Designing a helical minibinder for a Guillardia theta bromodomain protein

Starting binder: MSEEDEERLKKAEEAAEFAEKFEKASKKYMKKKKKKKGDKEEKEEIEEYIEELAELFMIILYLLSKFFR

Target, a bromo domain-containing protein from Guillardia theta: MNLRSKSWPFLEPVDPVSMNAYDYFEVVKRPMDLGTVDKKLENNQYSTCAYLLYDVLSTFKNACLYNPPENKVHQLAQDMLKIVEEACVSSPVLRTAYQFANRKLKDEESQASGESCGSGEDQASEKRDEPDT

Modelled complex:
């Protein structure tokens, strides 16, 4: 039994072939969906609320990224992002979790744009290079 | 032992607070959407859109309640 409900684009992993979205994995580097979030919850894969929020936000950010702004899927995702943000920032406790999740998304966007991983990360190899034998 | 119980209580309080804030935010946003459109056809589209938002809202609450159980 499928919940082919009005929210179907967010409930299952996007299948680029069946959805005629052949460039999906070129645009979206970290696919996520609410069904996968549910499975991760069942497997105790979220240590904090911040990681849960990160995946929820990723689901909607991916839809905004891939779909054009006039598309209903984009608009739903954008509105959900606004609602989640307003809810979280109005609470000191939830604000911290939201800020962490949002920062993680922004770091992803930098990496997804083709910037080398670790361009801002230390190249810790300098610590290893200095000992003389 | 009592540390685990305190952690569960803290999680339950966070869940309740998030649910409350999320509900307030969604209702506020949905009211804004309804007020903005006056055309009859646009009202019908807005009502359908709001129903889709409400469904997504319920799914998010479901996921959060699962995390905090």

The starting design, 69 residues long, lays two helices against a mostly helical site. Helix 1 follows the target from Asp79 to Leu94. Helix 2 covers a hydrophobic surface that includes target Phe10, Leu34, Leu41 and Leu52, with salt bridges at its edges.

All structures and binding changes here are computed by a predictive model, and none is measured. Each candidate is compared with the parent, the best design so far. Edited residues always belong to the binder, and the residues they touch to the target.

1. Q: Ser26 touches target Ile83, Tyr29 hydrogen-bonds to Asp79, and Leu56 rests on Ser7, Phe10 and Met80. How would binding shift with S26E/Y29E/L56I?

A: Predicted binding hardly shifts, so the parent stays. Glu26 only grazes Ile83, and Glu29 loses the hydrogen bond and sits near like-charged Asp79 and Glu86. Ile56 reaches target Phe60 and Leu76, which may compensate.

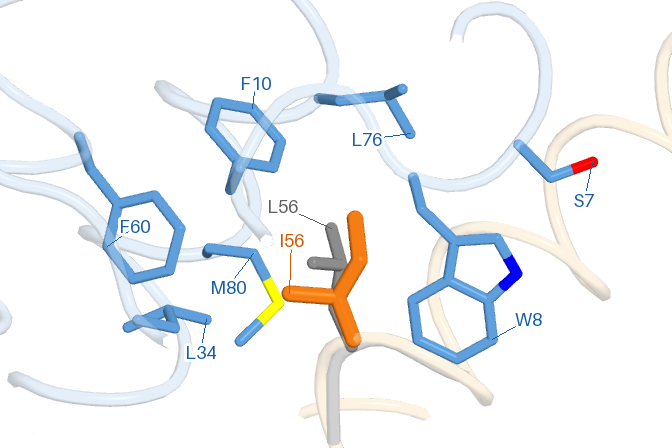
L56I near target Phe10, Phe60, Leu76 and Met80, with the old side chain gray, the new one orange and target residues blue. In every panel, a dashed line is a polar contact in that particular model; only those that persist from model to model count as bonds in the text.

2. Q: Lys21 lies on target Ala87 and Ser90, Leu56 on Phe10 and Met80, and Leu63 on Leu34, Val37, Asp38 and Leu41. What does K21R/L56M/L63A do to the interaction?

A: It loosens the predicted interaction greatly, leaving no reliable placement. Alanine is probably too small to fill Leu63's hydrophobic seat, though the other edits may contribute.

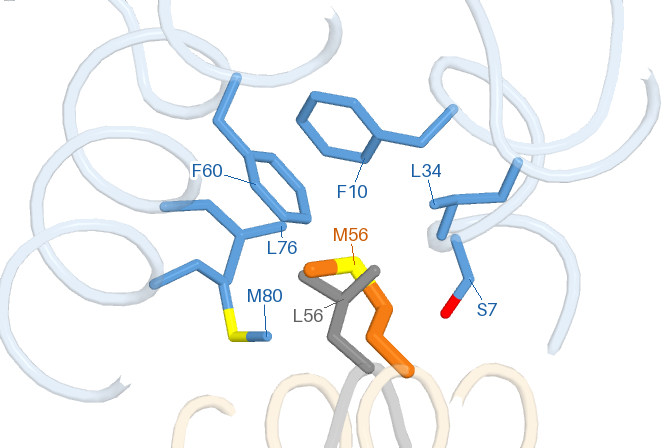
L56M beside target Ser7, Phe10 and Met80.

3. Q: Lys33 pairs with target Asp79, and Phe67 nestles among Leu41, Tyr46, Thr48, Cys49 and Leu52. Does K33R/F67E make the binder less effective?

A: Yes, far less in the prediction, and its position becomes uncertain. Arginine preserves a positive charge, so the likelier cause is putting charged glutamate into a largely nonpolar pocket.

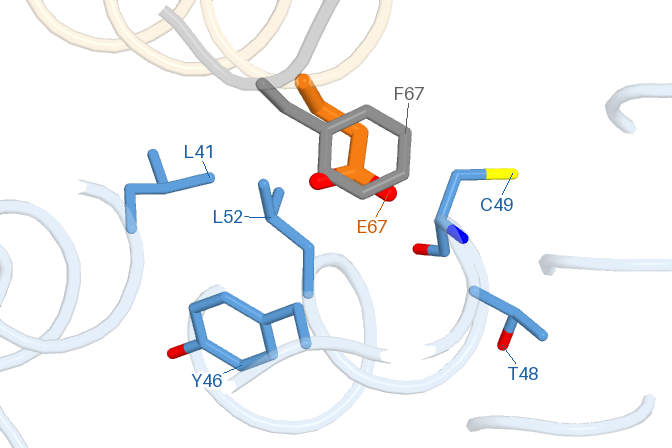
F67E among target Leu41, Tyr46, Cys49 and Leu52.

4. Q: Phe18 contacts target Cys88 and Leu94, while Tyr49 lies along Lys72, Gln75, Leu76 and Asp79, making hydrogen bonds. How would binding respond to F18I/Y49D?

A: It would probably strengthen, and this candidate becomes the parent. Ile18 meets Val93 and Leu94, Asp49 forms a salt bridge with Lys72, and binder Phe22 now reaches Cys88 and Leu94. Either the charge pair or the repacking could explain the gain.

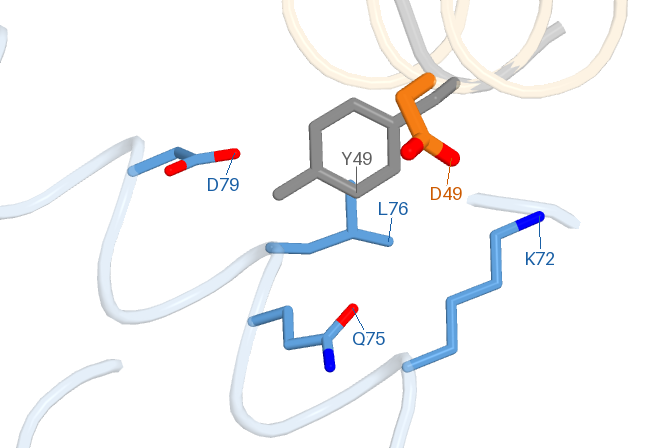
Y49D beside target Lys72, Gln75, Leu76 and Asp79.

5. Q: Lys21 spans target Ala87, Ser90 and Ser91, Phe22 covers Val84, Ala87, Cys88 and Leu94, and Lys33 pairs with Asp79. What does K21S/F22V/K33R do?

A: It loosens the modelled interaction sharply. Arg33 keeps the salt bridge, but Ser21 and Val22 reach only Ala87. Shrinking both neighbors probably leaves this patch poorly covered.

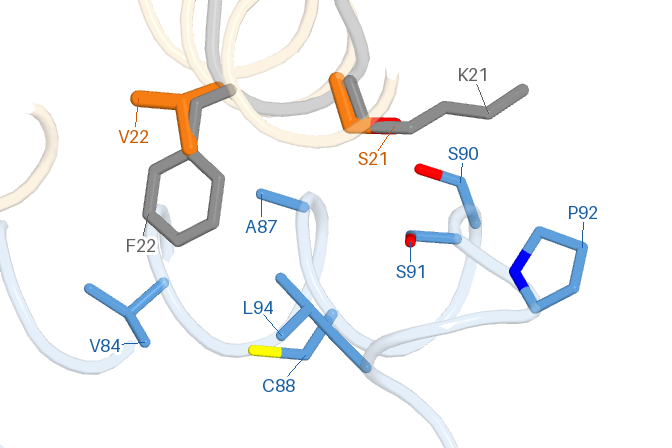
K21S/F22V near target Val84, Ala87, Ser90 and Leu94.

6. Q: Glu17 hydrogen-bonds to target Ser91, and Ala25 sits against Glu86 and Ala87. Does E17L/A25L make the binder less effective?

A: Yes, predicted binding is much weaker. Leu17 finds no stable partner. Leu25 keeps its neighbors, but binder Lys28 loses its salt bridge to Glu86, so extra bulk may be nudging the helix away.

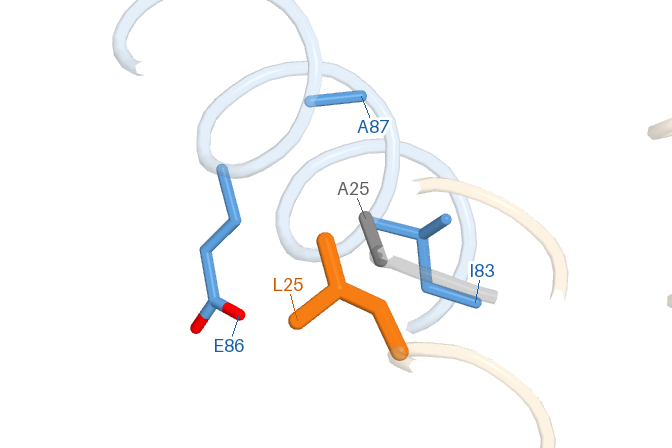
A25L against target Ile83, Glu86 and Ala87.

7. Q: Lys21 lies on target Ala87, Ser90 and Ser91, Leu53 on Leu76, Asp79 and Met80, and Ile60 on Leu34 and Phe60. How would binding shift with K21H/L53V/I60T?

A: It would likely strengthen, giving a new parent. His21 adds hydrogen bonding to Ser90, including its backbone, while Val53 and Thr60 only brush the target. The histidine is a plausible cause, but the smaller side chains may also ease the fit.

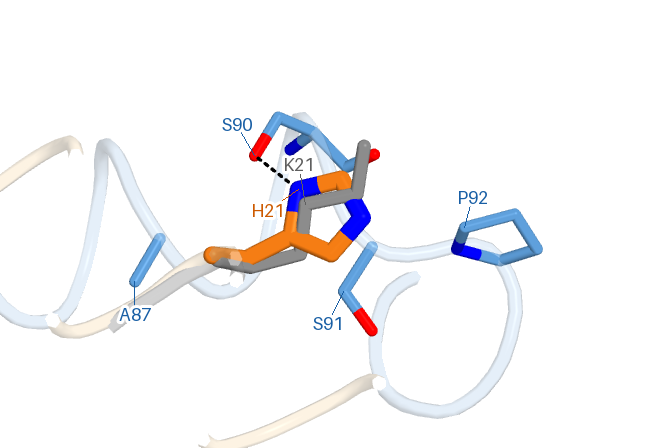
K21H beside target Ala87, Ser90 and Ser91.

8. Q: Lys28 pairs with target Glu86, Glu55 hydrogen-bonds to Ser5 and Ser7, and Leu63 sits between Leu34 and Leu41. What does K28R/E55I/L63F do to the interaction?

A: It loosens it severely in the model, which finds no dependable arrangement. Isoleucine's side chain cannot hydrogen-bond, and phenylalanine may overfill the leucine's space.

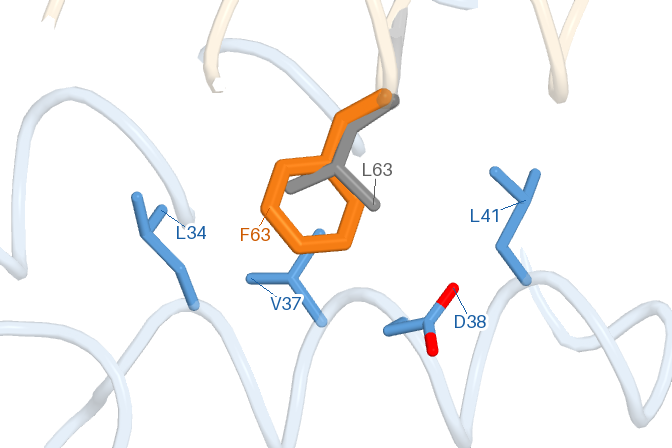
L63F among target Leu34, Val37, Asp38 and Leu41.

9. Q: Tyr29 hydrogen-bonds to target Asp79, Ile59 touches Leu11 and Leu34, and Thr60 skims Val56 and Phe60. Does Y29R/I59R/T60I make the binder less effective?

A: Yes, much less, as predicted. Arg29 pairs with Asp79 but approaches like-charged Lys82, Arg59 puts a charge against the leucines, and Ile60 settles on Val56 and Phe60. Binder Glu17 also loses its contacts. Earlier parents tolerate Ile60, making the arginines the likelier culprits.

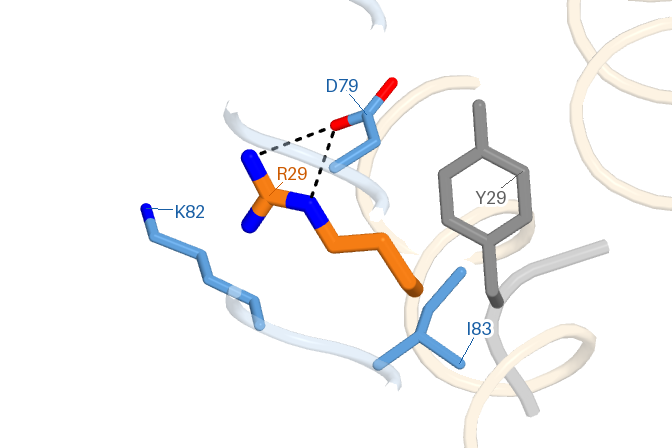
Y29R near target Asp79, Lys82 and Ile83.

10. Q: Lys28 pairs with target Glu86, while Leu63 and Phe67 both press on Leu41 and its surroundings. How would binding change with K28E/L63W/F67I?

A: It would likely weaken greatly, and no trustworthy complex emerges. Glu28 would face another acid, tryptophan may crowd its site, and isoleucine may underfill the aromatic pocket. Their effects cannot be separated.

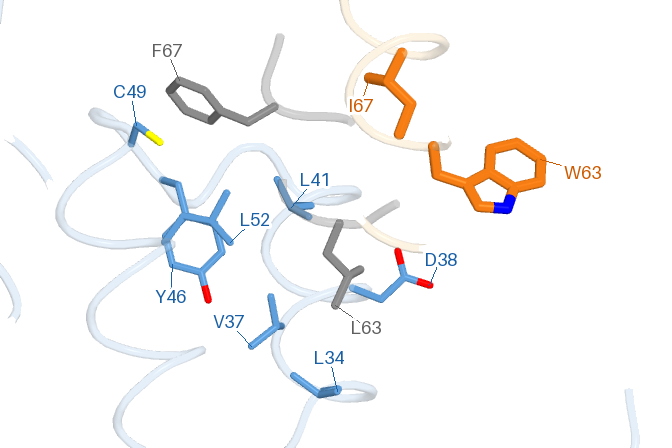
L63W/F67I laid onto the parent's pose, near target Leu34, Leu41, Tyr46 and Leu52.

11. Q: Phe67 occupies the pocket by target Tyr46, and Phe68 touches Cys49, Val93 and Leu94. What does F67Q/F68V do?

A: It loosens the predicted interaction drastically, leaving the binder's placement unclear. Replacing both rings with a polar amide and a small branch probably removes a hydrophobic anchor.

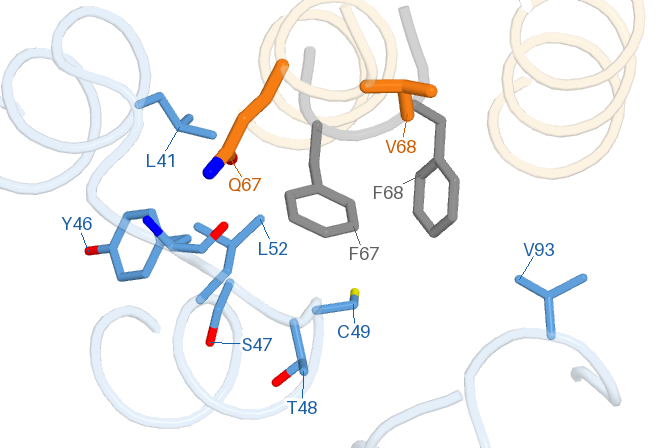
F67Q/F68V laid onto the parent's pose, near target Tyr46, Cys49, Leu52 and Val93.

12. Q: Phe57 leans on target Ile83. Does F57V make the binder less effective?

A: No, it is predicted to be more effective, and this candidate becomes the parent. Val57 touches Met80 as well as Ile83, although binder Phe22 loses Cys88. This lone edit earns the credit, probably because a compact side chain fits here better than a ring.

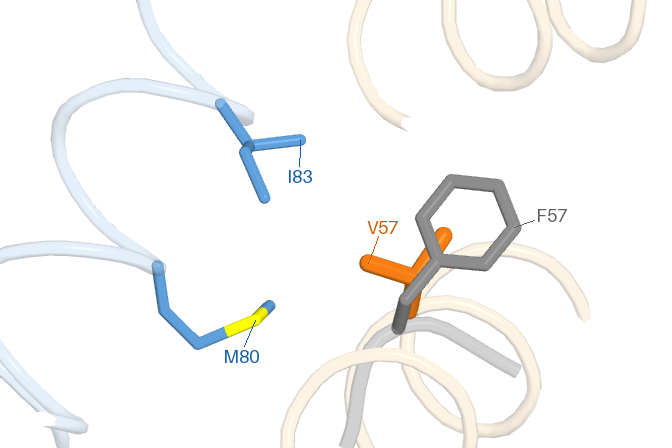
F57V beside target Met80 and Ile83.

13. Q: Glu52 touches target Lys6 and Leu76. How would binding shift with E52Y?

A: It would probably stay about the same, so the parent is kept. Tyr52 retains only Lys6, and binder Glu55 loses its hydrogen bond to Ser7. Those contacts seem to matter little.

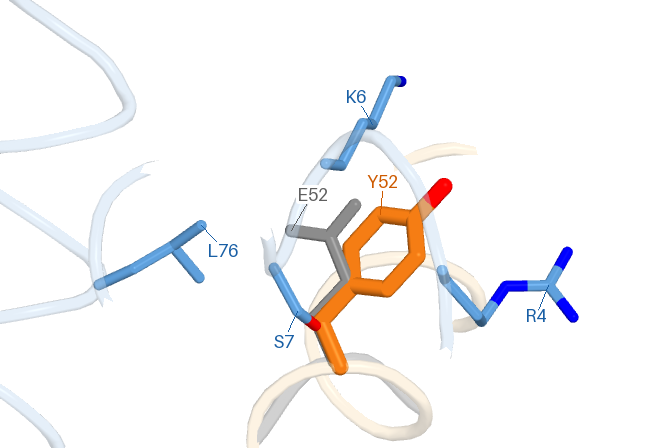
E52Y near target Lys6, Ser7 and Leu76.

14. Q: Glu45 forms a salt bridge with target Lys72, and Lys66 does so with Asp38 and Glu42. What does E45W/K66L do to the interaction?

A: It loosens it markedly in the model, with no convincing placement. Both edits put hydrophobic groups where complementary charges were, which probably explains the loss.

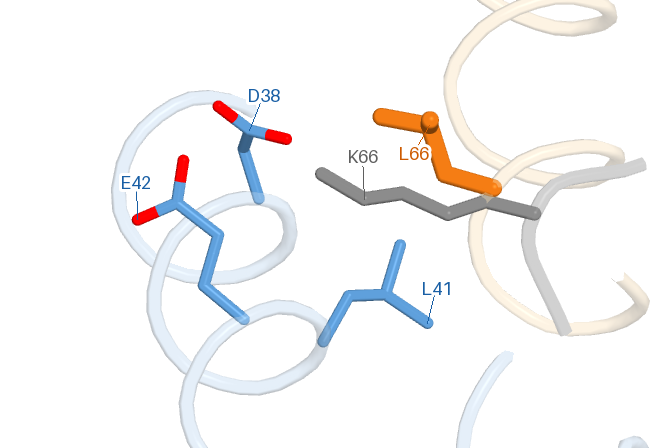
K66L beside target Asp38, Leu41 and Glu42.

15. Q: Tyr29 hydrogen-bonds to target Asp79, Asp49 pairs with Lys72, and Thr60 grazes Leu34, Val56, Phe60 and Met80. Does Y29R/D49A/T60Q make the binder less effective?

A: Yes, predicted binding falls steeply and the geometry is unresolved. Alanine cannot keep the salt bridge, and long, polar glutamine may fit poorly among nonpolar neighbors. Arg29 could also share the blame.

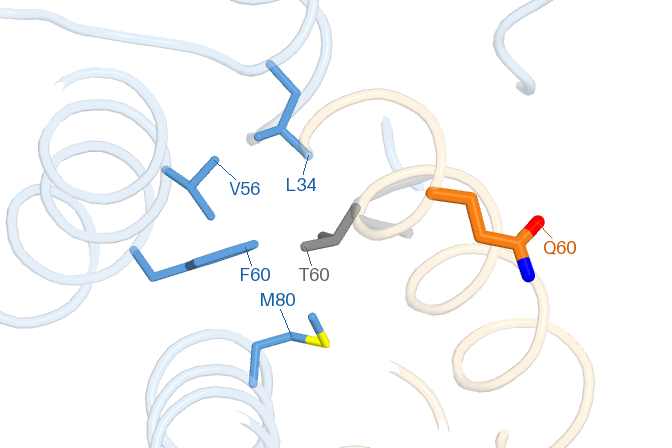
T60Q laid onto the parent's pose, near target Leu34, Val56, Phe60 and Met80.

16. Q: Glu17 hydrogen-bonds to target Ser91, Ile18 touches Val93 and Leu94, and Glu45 pairs with Lys72. How would binding respond to E17Y/I18V/E45K?

A: It would likely weaken. Tyr17 rests on Pro92 and Val93 without the hydrogen bond, Val18 keeps only Leu94, and Lys45 has no lasting contact. Binder Glu52 takes up Lys72, apparently without making up for these losses.

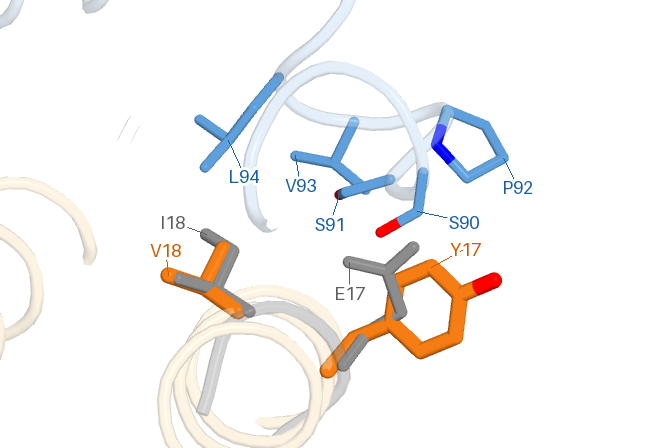
E17Y/I18V near target Ser91, Pro92, Val93 and Leu94.

17. Q: Glu14 touches target Val93, Ile18 meets Val93 and Leu94, and Leu56 rests on Ser7, Phe10 and Met80. What does E14D/I18T/L56F do?

A: It loosens the predicted interaction. Asp14 keeps Val93 and Phe56 adds Leu11, but Thr18 loses Val93, and binder Phe68 leaves Cys49. As with valine, a shorter residue at 18 may cost useful packing, though neither is tested alone.

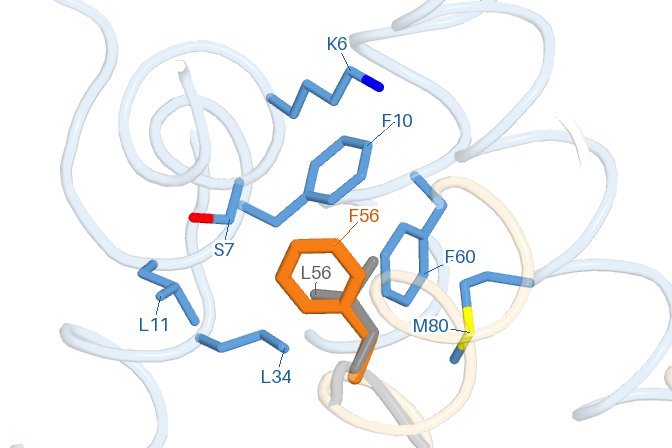
L56F among target Ser7, Phe10, Leu11 and Met80.

18. Q: Ile59 touches target Leu11 and Leu34, Leu64 meets Leu52 and Leu53, and Lys66 pairs with Asp38 and Glu42. Does I59S/L64I/K66Y make the binder less effective?

A: Yes, far less in the model, which cannot place it reliably. Serine gives up hydrophobic bulk and tyrosine gives up the charge, and both probably outweigh the subtler change at 64.

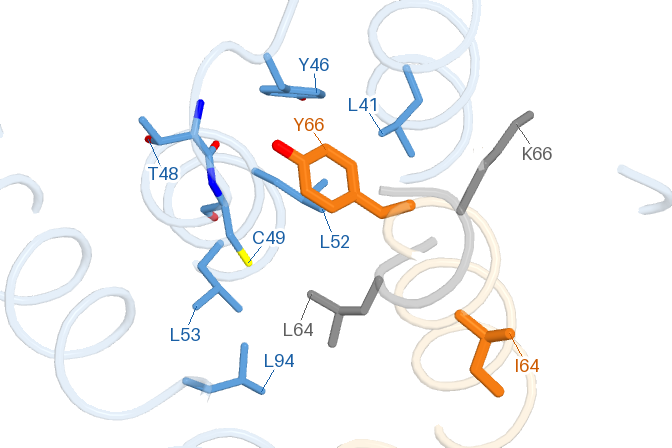
L64I/K66Y laid onto the parent's pose, near target Leu41, Leu52 and Leu53.

19. Q: Ser26 grazes target Ile83, Lys33 pairs with Asp79, and Leu64 meets Leu52 and Leu53. How would binding shift with S26F/K33M/L64F?

A: It would probably strengthen, and this candidate becomes the parent. Phe26 still only grazes Ile83, and Met33 has no steady partner. Phe64 extends to Leu94, while binder Phe68 loses Val93 and Leu94. Fuller packing at 64 is a plausible, unisolated explanation.

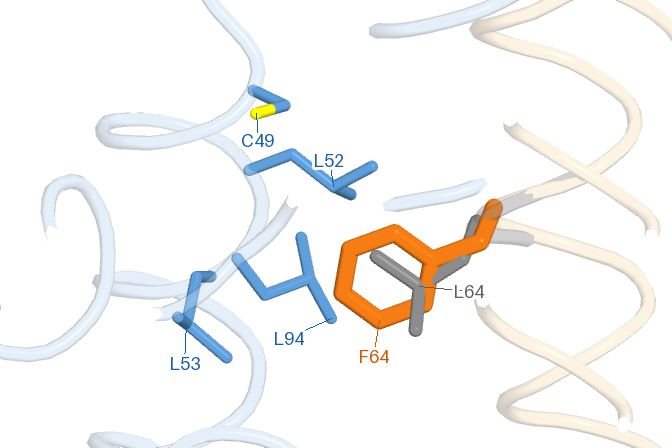
L64F among target Cys49, Leu52, Leu53 and Leu94.

Candidate 19 is the best overall, with a confidently modelled interface and predicted binding far better than the start. It carries F18I/K21H/S26F/K33M/Y49D/L53V/F57V/I60T/L64F.

Final binder: MSEEDEERLKKAEEAAEIAEHFEKAFKKYMKKMKKKKGDKEEKEEIEEDIEEVAELVMITLYLFSKFFR

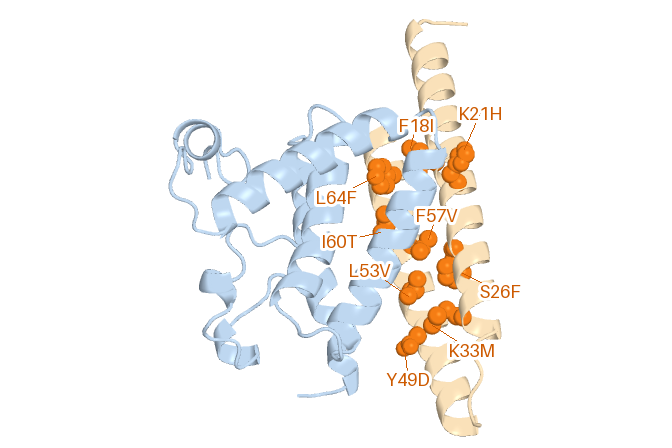
The final complex, with the target pale blue, the binder pale orange and side chains that differ from the start as orange spheres.

What does this target want? On helix 2, the predictions favor well-fitted hydrophobic side chains: Ile59 by target Leu11 and Leu34, Leu63 between Leu34 and Leu41, Phe67 by Tyr46, and Phe64 on Leu52, Leu53 and Leu94. Compact Val57 suits target Met80 and Ile83. At the edges they favor complementary charges, with binder Lys66 facing Asp38 and Glu42, Glu45 and Asp49 facing Lys72, and Lys28 facing Glu86.

On helix 1, they favor Ile18 and Phe22 for packing, a small residue at 25, and hydrogen bonds from Glu17 and His21 to target Ser91 and Ser90. Binder position 52 appears tolerant, and the salt bridge from 33 dispensable.

The predictions argue against resizing Leu63, replacing Phe67, putting charged or polar groups at 59, and removing the charge at 66. Most of these lessons come from combined edits, and only F57V is an isolated predicted gain.